Editing a nanobody against a Nocardia ANTAR domain protein

The target is an ANTAR domain-containing protein from Nocardia.

Target sequence: MTIYANSRSMTSSVTVEWAWRAARSEPAWRLSWLPHHLTREQARAGMELAELLGRTDSVADNQEQARADALAGALGLTVQAALSVLHQRMYDRHPRD

Starting nanobody, numbered sequentially along the chain: QVQLQESGGGLVQAGGSLRLSCAASGSNVSRYSFGWYRQAPGKQRELVAVIIGRWNYQADSVKGRFTISRDNAKNTVYLQMDSLRPEDTAVYYCNAGEFNPSSDAYWGQGTQVTVSS

A model of the two together, with the target as the first chain:
């Protein structure tokens, strides 16, 4: 288990991204790497996608590609768009000095 | 500690090709993600390409023209740059980092790419 979730937040043991409940009615959730309000299911999908796209030990696998596509699609994104956002956030935490 | 050395930059005519290399040395570099960034004078740096595990990305401005690849045996990441344009002129930087958890990041010193018309 890598995602820890309750009624108010989601955190991960493998990514720094997180989600939280920001409103009373759906779409009630926010995700650290997207600007929109999301359903809880979409926020969960965003957490899972951040974990999946951050794996350096992944072997090429059509099943993983299909899962990444489904998770990104639930967020209204392509995998490419999600990867660029997540990688830019990593860069922004570690700027060139 | 990881050290990165870029090479392969230079002057090239528009329509030409270059291949940039980023040689990585240090402990356990196989588990890092790698990216290429560029910065032209007076502009913000921009992400050009990323390779992490099986995933890769090229920015829309270079899609179809640039290809990122990795040779794990040589601990080297490449940026193949085809159909070069004057607007690709910039200093290109290699970056390596741990995406999960995001605790370390390393940068090369950069290599100049100049595309003449």
């Amino acid at each position: 288990m890598t995602i820890y979730a309750n009624s108010r937040s989601m955190t991960s043991s493998v990514t720094v991204e997180w989600a939280w409940r920001a409103a009373r009615s759906e779409p009630a959730w926010r995700l650290s790497w997207l600007p929109h309000h999301l359903t809880r299911e979409q926020a969960r999908a965003g957490m899972e996608l951040a974990e999946l796209l951050g794996r350096t030990d992944s072997v090429a696998d059509n099943q993983e590609q299909a899962r990444a596509d489904a998770l990104a699609g639930a967020l209204g994104l392509t995998v490419q768009a999600a990867l660029s956002v997540l990688h830019q956030r990593m860069y922004d935490r570690h700027p060139r000095d | 500690q990881v050290q990165l050395q870029e090479s392969g930059g230079g002057l090239v005519q528009a329509g030409g090709s270059l291949r940039l290399s980023c040689a990585a040395s240090g402990s356990n570099v196989s588990r890092y993600s790698f990216g290429w960034y560029r910065q032209a004078p007076g502009k913000q740096r921009e992400l050009v390409a990323v390779i992490i595990g099986r995933w890769n990305y090229q920015a829309d401005s270079v899609k179809g023209r640039f290809t990122i690849s990795r040779d794990n045996a040589k601990n080297t990441v490449y940026l193949q740059m085809d159909s070069l344009r004057p607007e690709d002129t910039a200093v290109y930087y290699c970056n390596a980092g741990e995406f999960n958890p995001s605790s370390d990041a390393y940068w090369g010193q950069g290599t100049q790419v100049t595309v003449s018309s």

All structures and outcomes here are predictions from a structural model, plausible but unconfirmed by measurement.

Problem: Arg54, in the binder's CDR2 loop, rests against target Ser58 and Ala60 and hydrogen-bonds to the backbone of Asp61. What does Arg54 to Gln do?

Solution: Computed binding goes up, and this candidate becomes the running best. Gln54 gives up the bond to target Asp61 but hydrogen-bonds to Ser58, the Val59 backbone, Glu64 and Gln65. Elsewhere, binder Ile52 meets target Arg55, while binder Asn100 leaves target Val14 and Thr15. The shorter amide, both a donor and an acceptor, probably fits this polar stretch better.

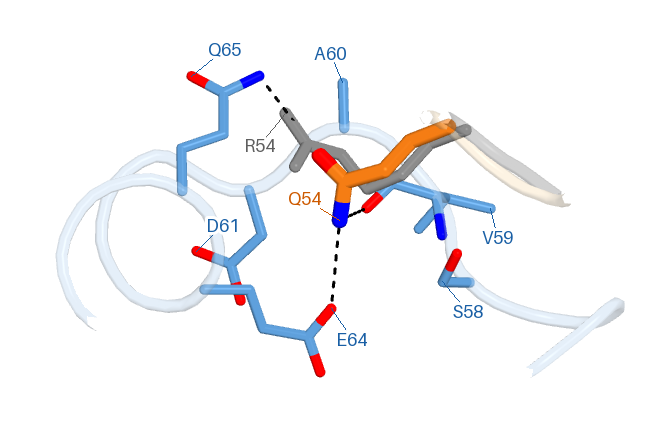
Arg54 to Gln, with the old side chain gray, the new one orange, and target Ser58 through Asp61, Glu64 and Gln65 blue. These views use one predicted model apiece and draw its polar contacts as dashes; only those that persist from model to model count as bonds in the text.

Problem: Binder Tyr57, also in CDR2, lies on Gln80, Leu83 and Ser84 of a target helix. How does Tyr57 to His fare?

Solution: The edit is computed to be strongly unfavorable and is dropped. No reliable placement emerges for this candidate, but histidine's smaller, more polar ring may cover the helix poorly.

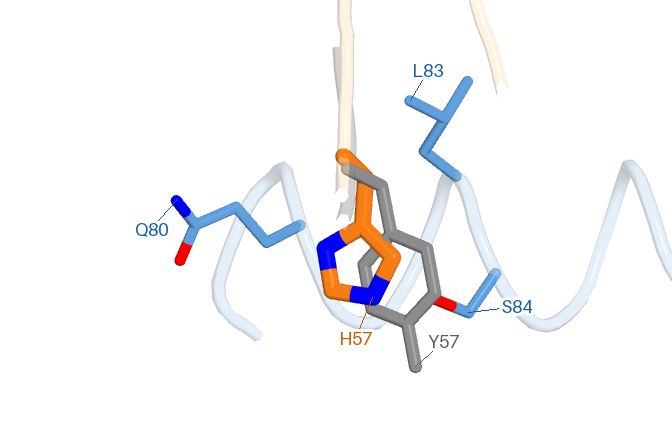
Tyr57 to His beside target Gln80, Leu83 and Ser84.

Problem: Gly97, in the binder's CDR3, only grazes target Met90. What follows from Gly97 to Asp?

Solution: Computed binding goes down sharply, so glycine stays. The bound arrangement is uncertain; there may be no room here for a side chain.

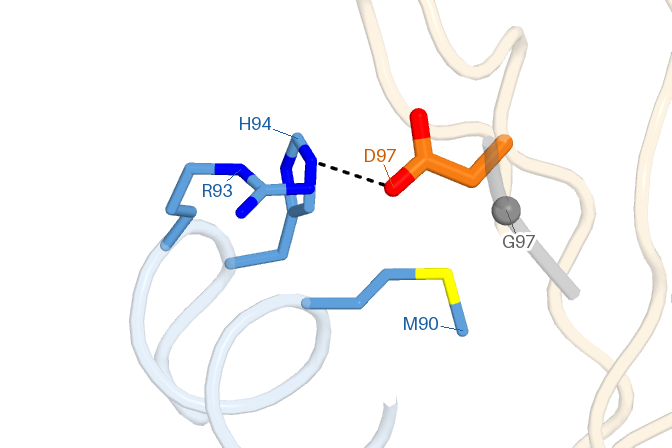
Gly97 to Asp with target Met90, Arg93 and His94.

Problem: Ser33, in the binder's CDR1, hydrogen-bonds to target His87. What is the effect of Ser33 to Phe?

Solution: Computed binding goes far down, and the running best stands. The new contacts cannot be trusted, but phenylalanine lacks the bonding hydroxyl and probably crowds the target helix.

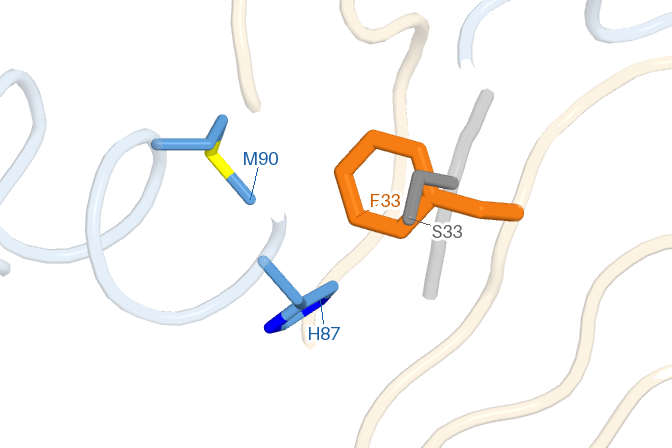
Ser33 to Phe near target His87 and Met90.

Problem: Tyr57 to Gly removes the binder ring that covers target Gln80, Leu83 and Ser84. How does this candidate compare?

Solution: It is computed to be highly unfavorable and is set aside. No convincing complex is predicted, plausibly because the packing is lost and the backbone loosened.

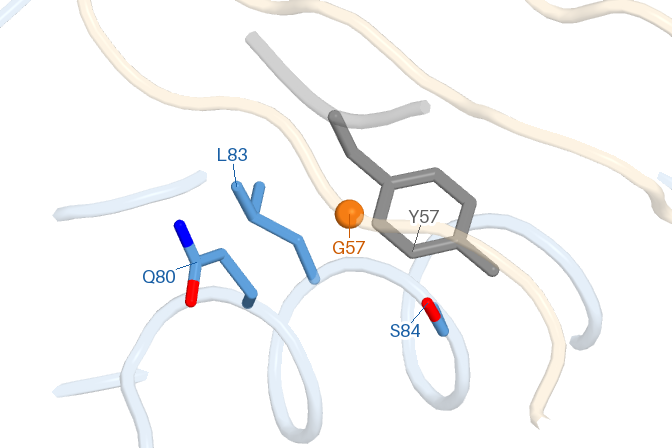
Tyr57 to Gly opposite target Gln80, Leu83 and Ser84.

Problem: Gly97 to Trp puts a large aromatic group where the binder skims target Met90. What happens?

Solution: Computed binding goes down steeply, and the edit is discarded. The binder has no dependable position. Aromatic rings often pair well with methionine, so lack of space is a likely obstacle.

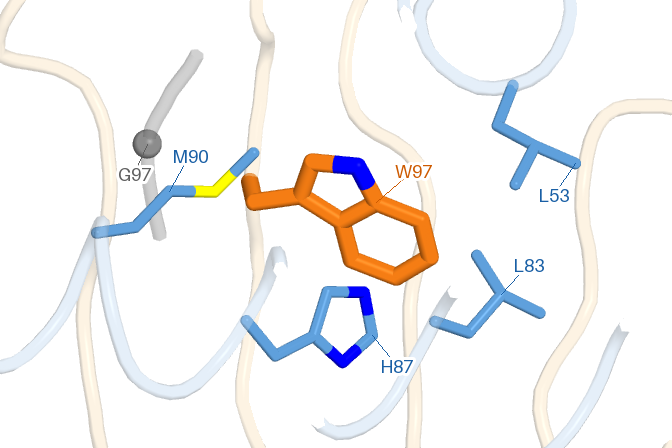
Gly97 to Trp among target Leu53, Leu83, His87 and Met90.

Problem: Glu98, in the binder's CDR3, lightly brushes target Met90 and Arg93. What does shortening it, Glu98 to Asp, do?

Solution: Computed binding holds about level, and glutamate is kept. Asp98 brushes only target Met90, and binder Gln54 loses its hydrogen bond to target Gln65. The acid's length seems to matter little with so little contact.

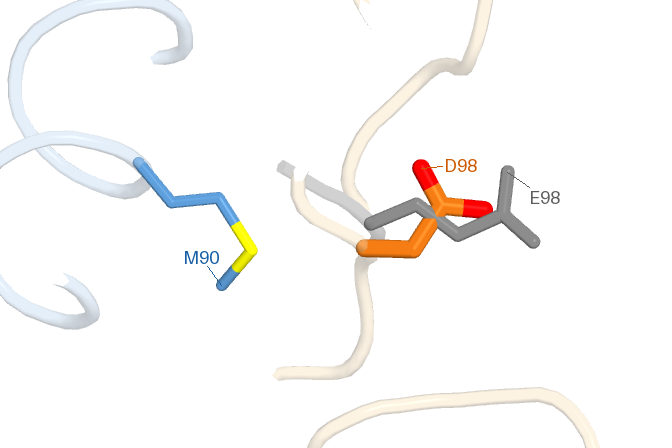
Glu98 to Asp next to target Met90.

Problem: Gly53, in the binder's CDR2, makes faint contact with Arg55, Thr56 and Ser58 of a target loop. How does Gly53 to Asp turn out?

Solution: This edit is computed to be very unfavorable and is not kept. The geometry is unresolved, though repulsion from nearby target acids such as Glu64 could be responsible.

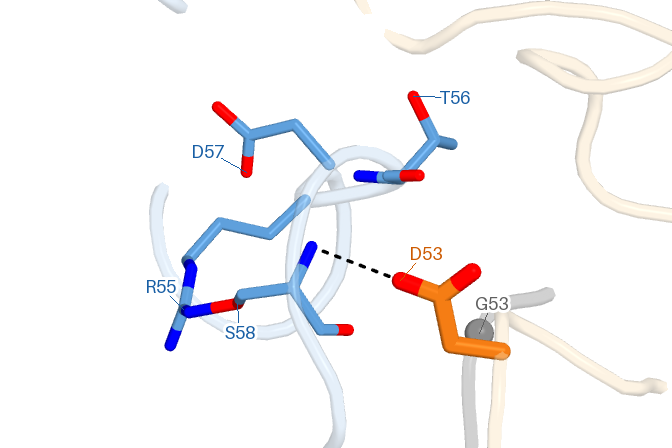
Gly53 to Asp by target Arg55, Thr56, Asp57 and Ser58.

Problem: Gly97 to Phe gives the binder a ring smaller than tryptophan's at its slight contact with target Met90. What results?

Solution: Computed binding goes down heavily, leaving the running best unchanged. No clear binding mode appears, and this ring too is probably more than the site can hold.

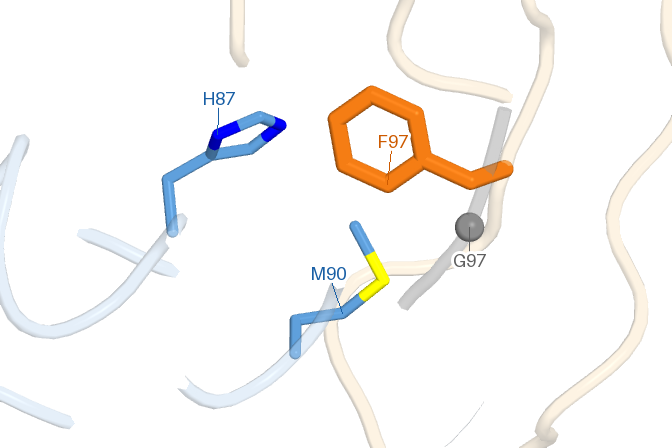
Gly97 to Phe with target His87 and Met90.

Problem: Gly97 to Arg places a flexible, positive side chain at the same binder position, beside target Met90. How does it do?

Solution: It is computed to be strongly unfavorable and is rejected. The complex is again poorly defined. With acidic, aromatic and basic replacements all failing, glycine's tiny size or backbone freedom appears to be what counts.

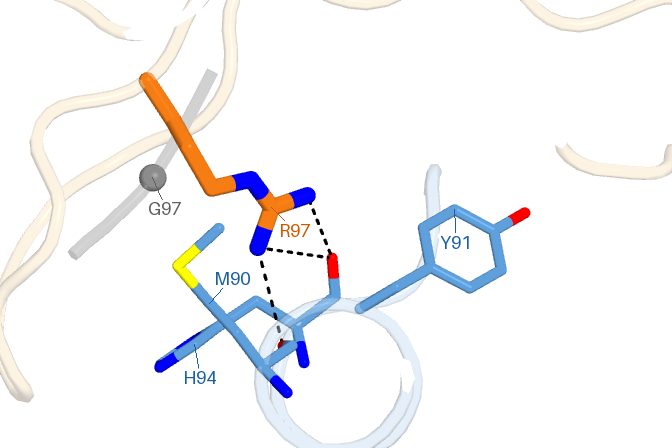
Gly97 to Arg near target Met90, Tyr91 and His94.

Problem: Tyr57 to Arg trades the binder's ring on target Gln80, Leu83 and Ser84 for a long, charged chain. What is the outcome?

Solution: Computed binding goes down markedly, and tyrosine is retained. The candidate cannot be placed with confidence; a flexible chain probably substitutes poorly for a broad, flat ring.

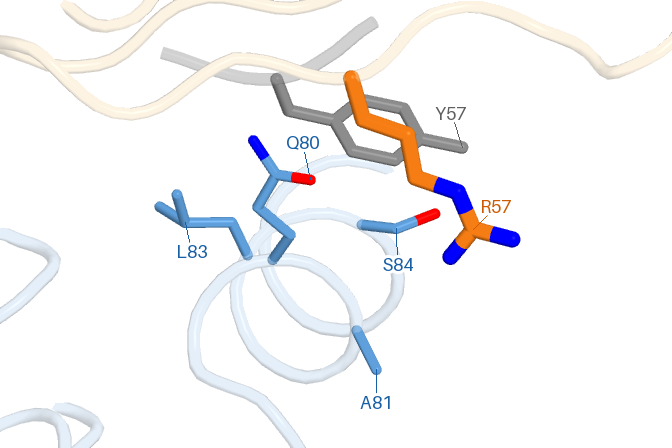
Tyr57 to Arg alongside target Gln80, Ala81, Leu83 and Ser84.

Problem: Ala105, in the binder's CDR3, sits against target His94. What comes of Ala105 to Glu?

Solution: Computed binding goes down by a wide margin, so alanine remains. There is no trustworthy structure to explain why, but a longer, charged group may not fit where a methyl sits snugly.

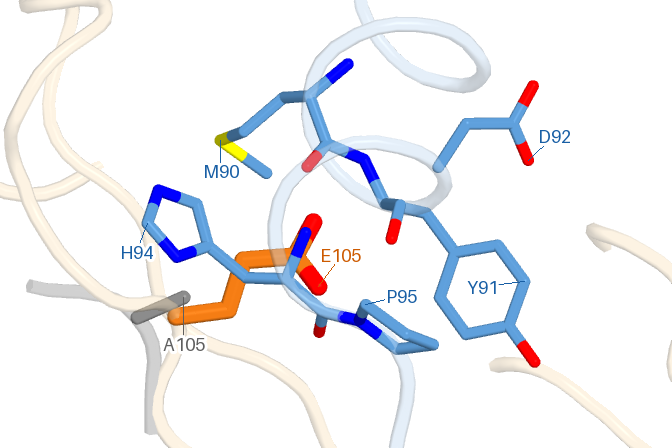
Ala105 to Glu, overlaid on the earlier design's pose, with target Met90, Tyr91, Asp92, His94 and Pro95.

Problem: Binder Gly53 still only skirts target Arg55, Thr56 and Ser58. What does Gly53 to Arg bring?

Solution: The edit is computed to be favorable and joins Gln54 in the running best. Arg53 forms a salt bridge with target Glu64 and hydrogen-bonds to Ser58 and the backbones of Leu52 and Arg55. Among other shifts, binder Tyr37 moves its hydrogen bond from target His87 to Gln88. Since aspartate fares so badly here, complementary charge is a likely reason.

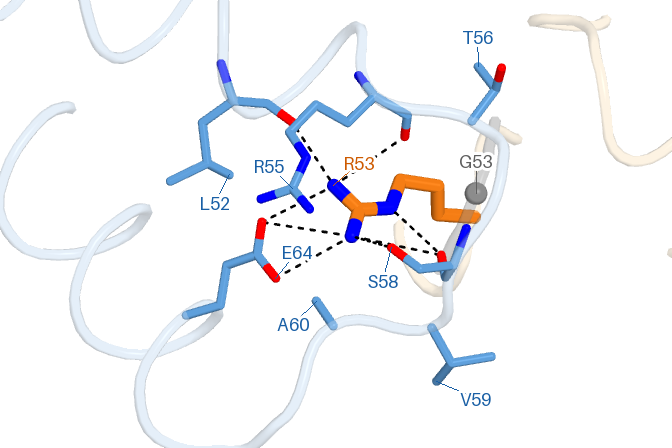
Gly53 to Arg amid target Leu52, Arg55, Ser58 and Glu64.

Problem: Ile52, in the binder's CDR2, now leans on target Leu83. How does Ile52 to Lys compare?

Solution: Computed binding goes up, and Lys52 is carried forward with Arg53 and Gln54. It keeps the contact with target Leu83 and hydrogen-bonds to the backbones of Leu53 and Arg55, while binder Arg53 loses its own bond to target Arg55. Lysine's carbon chain seems to preserve the packing while its amine reaches backbone carbonyls.

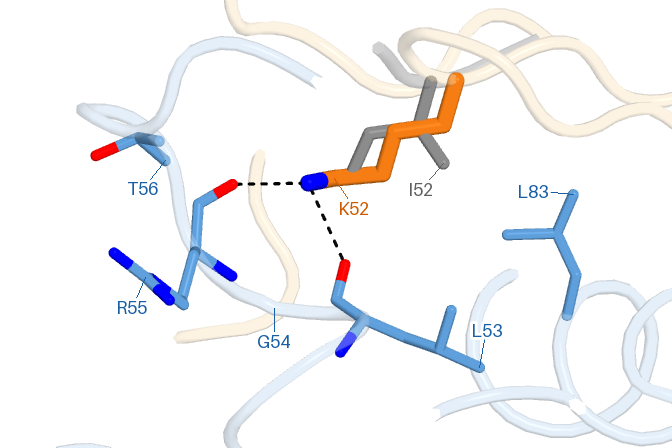
Ile52 to Lys with target Leu53 through Thr56 and Leu83.

Problem: Arg31, in the binder's CDR1, rests on target Thr56. What happens with Arg31 to Lys?

Solution: Computed binding is essentially unchanged, so arginine stays. Lys31 also rests on target Thr56, suggesting that either long, basic side chain serves.

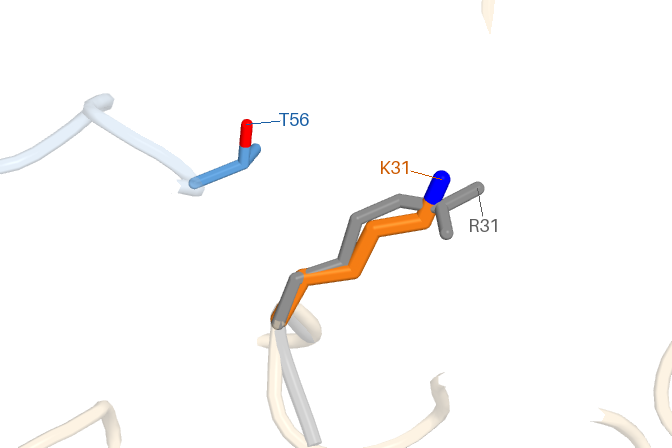
Arg31 to Lys beside target Thr56.

Problem: Gly35, in the binder's CDR1, just reaches target His87. How does Gly35 to Phe fare?

Solution: It is computed to be severely unfavorable and is dropped. The candidate's placement is doubtful, but a ring probably crowds the space that target His87 occupies.

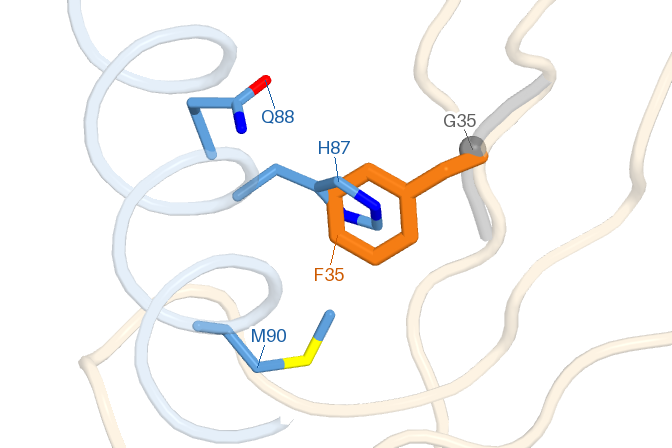
Gly35 to Phe, overlaid on the earlier design's pose, with target His87, Gln88 and Met90.

Problem: Binder Tyr57 now lies against target Gln80 and Ser84. What does Tyr57 to Trp do?

Solution: The edit is computed to be roughly neutral, and tyrosine remains. Trp57 covers the same two residues. Other contacts shift both ways: binder Pro101 meets target Val14 and Thr15, for example, while binder Phe99 loses a backbone hydrogen bond to target Arg93. Given the results for histidine, glycine and arginine, this position appears to need a large aromatic ring.

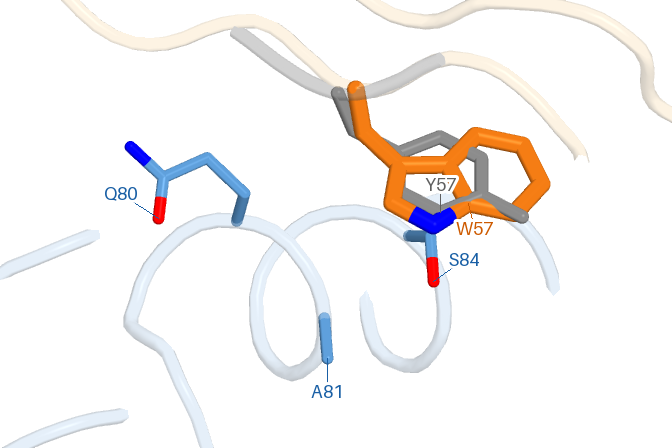
Tyr57 to Trp facing target Gln80, Ala81 and Ser84.

Problem: Asn56, in the binder's CDR2, has only glancing contact with target Gln80 and Leu83. What follows from Asn56 to Tyr?

Solution: Computed binding hardly moves, and the running best stands. Tyr56 makes the same slight contacts, so the side chain may point mostly away from the target.

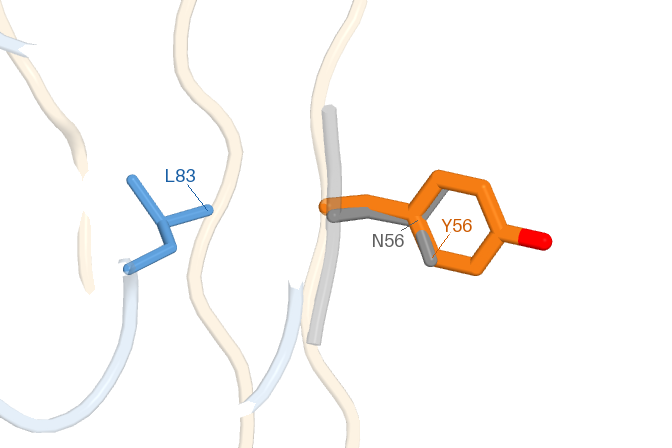
Asn56 to Tyr near target Leu83.

Problem: Binder Glu98 now sits against target Thr56. What is the effect of Glu98 to Gly?

Solution: Computed binding stays about the same, and the edit is not adopted. Gly98 only grazes target Met90 and Arg93. Binder Phe99 loses its bond to target Arg93, while binder Lys52 meets target Gly54 and binder Pro101 meets target Val14 and Thr15. With aspartate also tolerated, this side chain seems to contribute little.

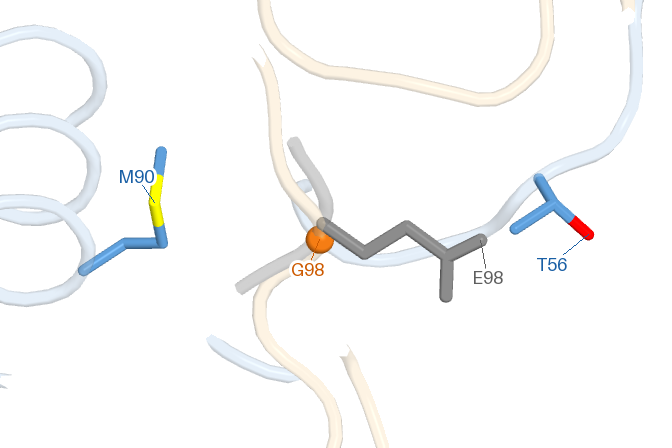
Glu98 to Gly with target Thr56 and Met90.

The overall best carries Ile52 to Lys, Gly53 to Arg and Arg54 to Gln. Its computed binding is far above that of the starting nanobody, and its interface is confidently predicted.

Final sequence: QVQLQESGGGLVQAGGSLRLSCAASGSNVSRYSFGWYRQAPGKQRELVAVIKRQWNYQADSVKGRFTISRDNAKNTVYLQMDSLRPEDTAVYYCNAGEFNPSSDAYWGQGTQVTVSS

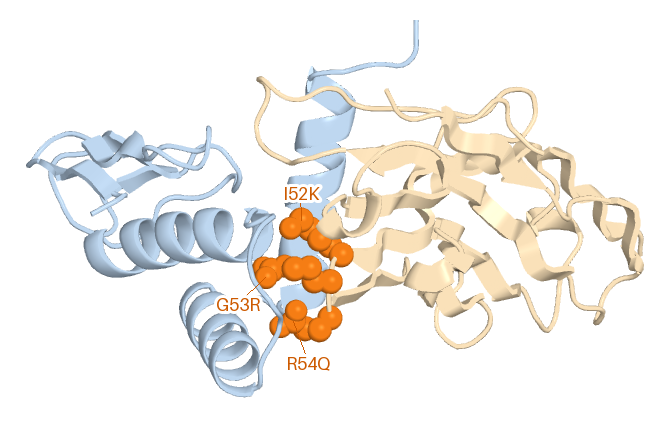
The whole final complex, with the target pale blue, the binder pale orange, and binder Lys52, Arg53 and Gln54 as orange spheres.

Facing target Leu52 through Glu64, the predictions favor hydrogen-bond donors in the binder's CDR2: lysine at 52 for the target backbone, arginine at 53 for Glu64, and glutamine over arginine at 54. Gln54 ends up simply resting on target Ala60, so its early hydrogen bonds may not be essential.

Much of the remaining predicted interface is aromatic. Binder position 57 favors tyrosine or tryptophan over target Gln80 and Ser84. Binder Trp55 lies among target Leu52, Leu53, Ala68 and Val79, binder Phe99 among target Leu53, Leu83, Leu86 and Met90, and the binder's framework Tyr37 and Trp107 against target Tyr91, although no edit tests these four.

Near target His87, Met90 and His94, the predictions favor keeping binder Ser33, Gly35, Gly97 and Ala105 small, while positions 31, 56 and 98 tolerate the edits tried. They argue against large rings at 33, 35 or 97, charged side chains at 97, acids at 53 or 105, and losing the large ring at 57.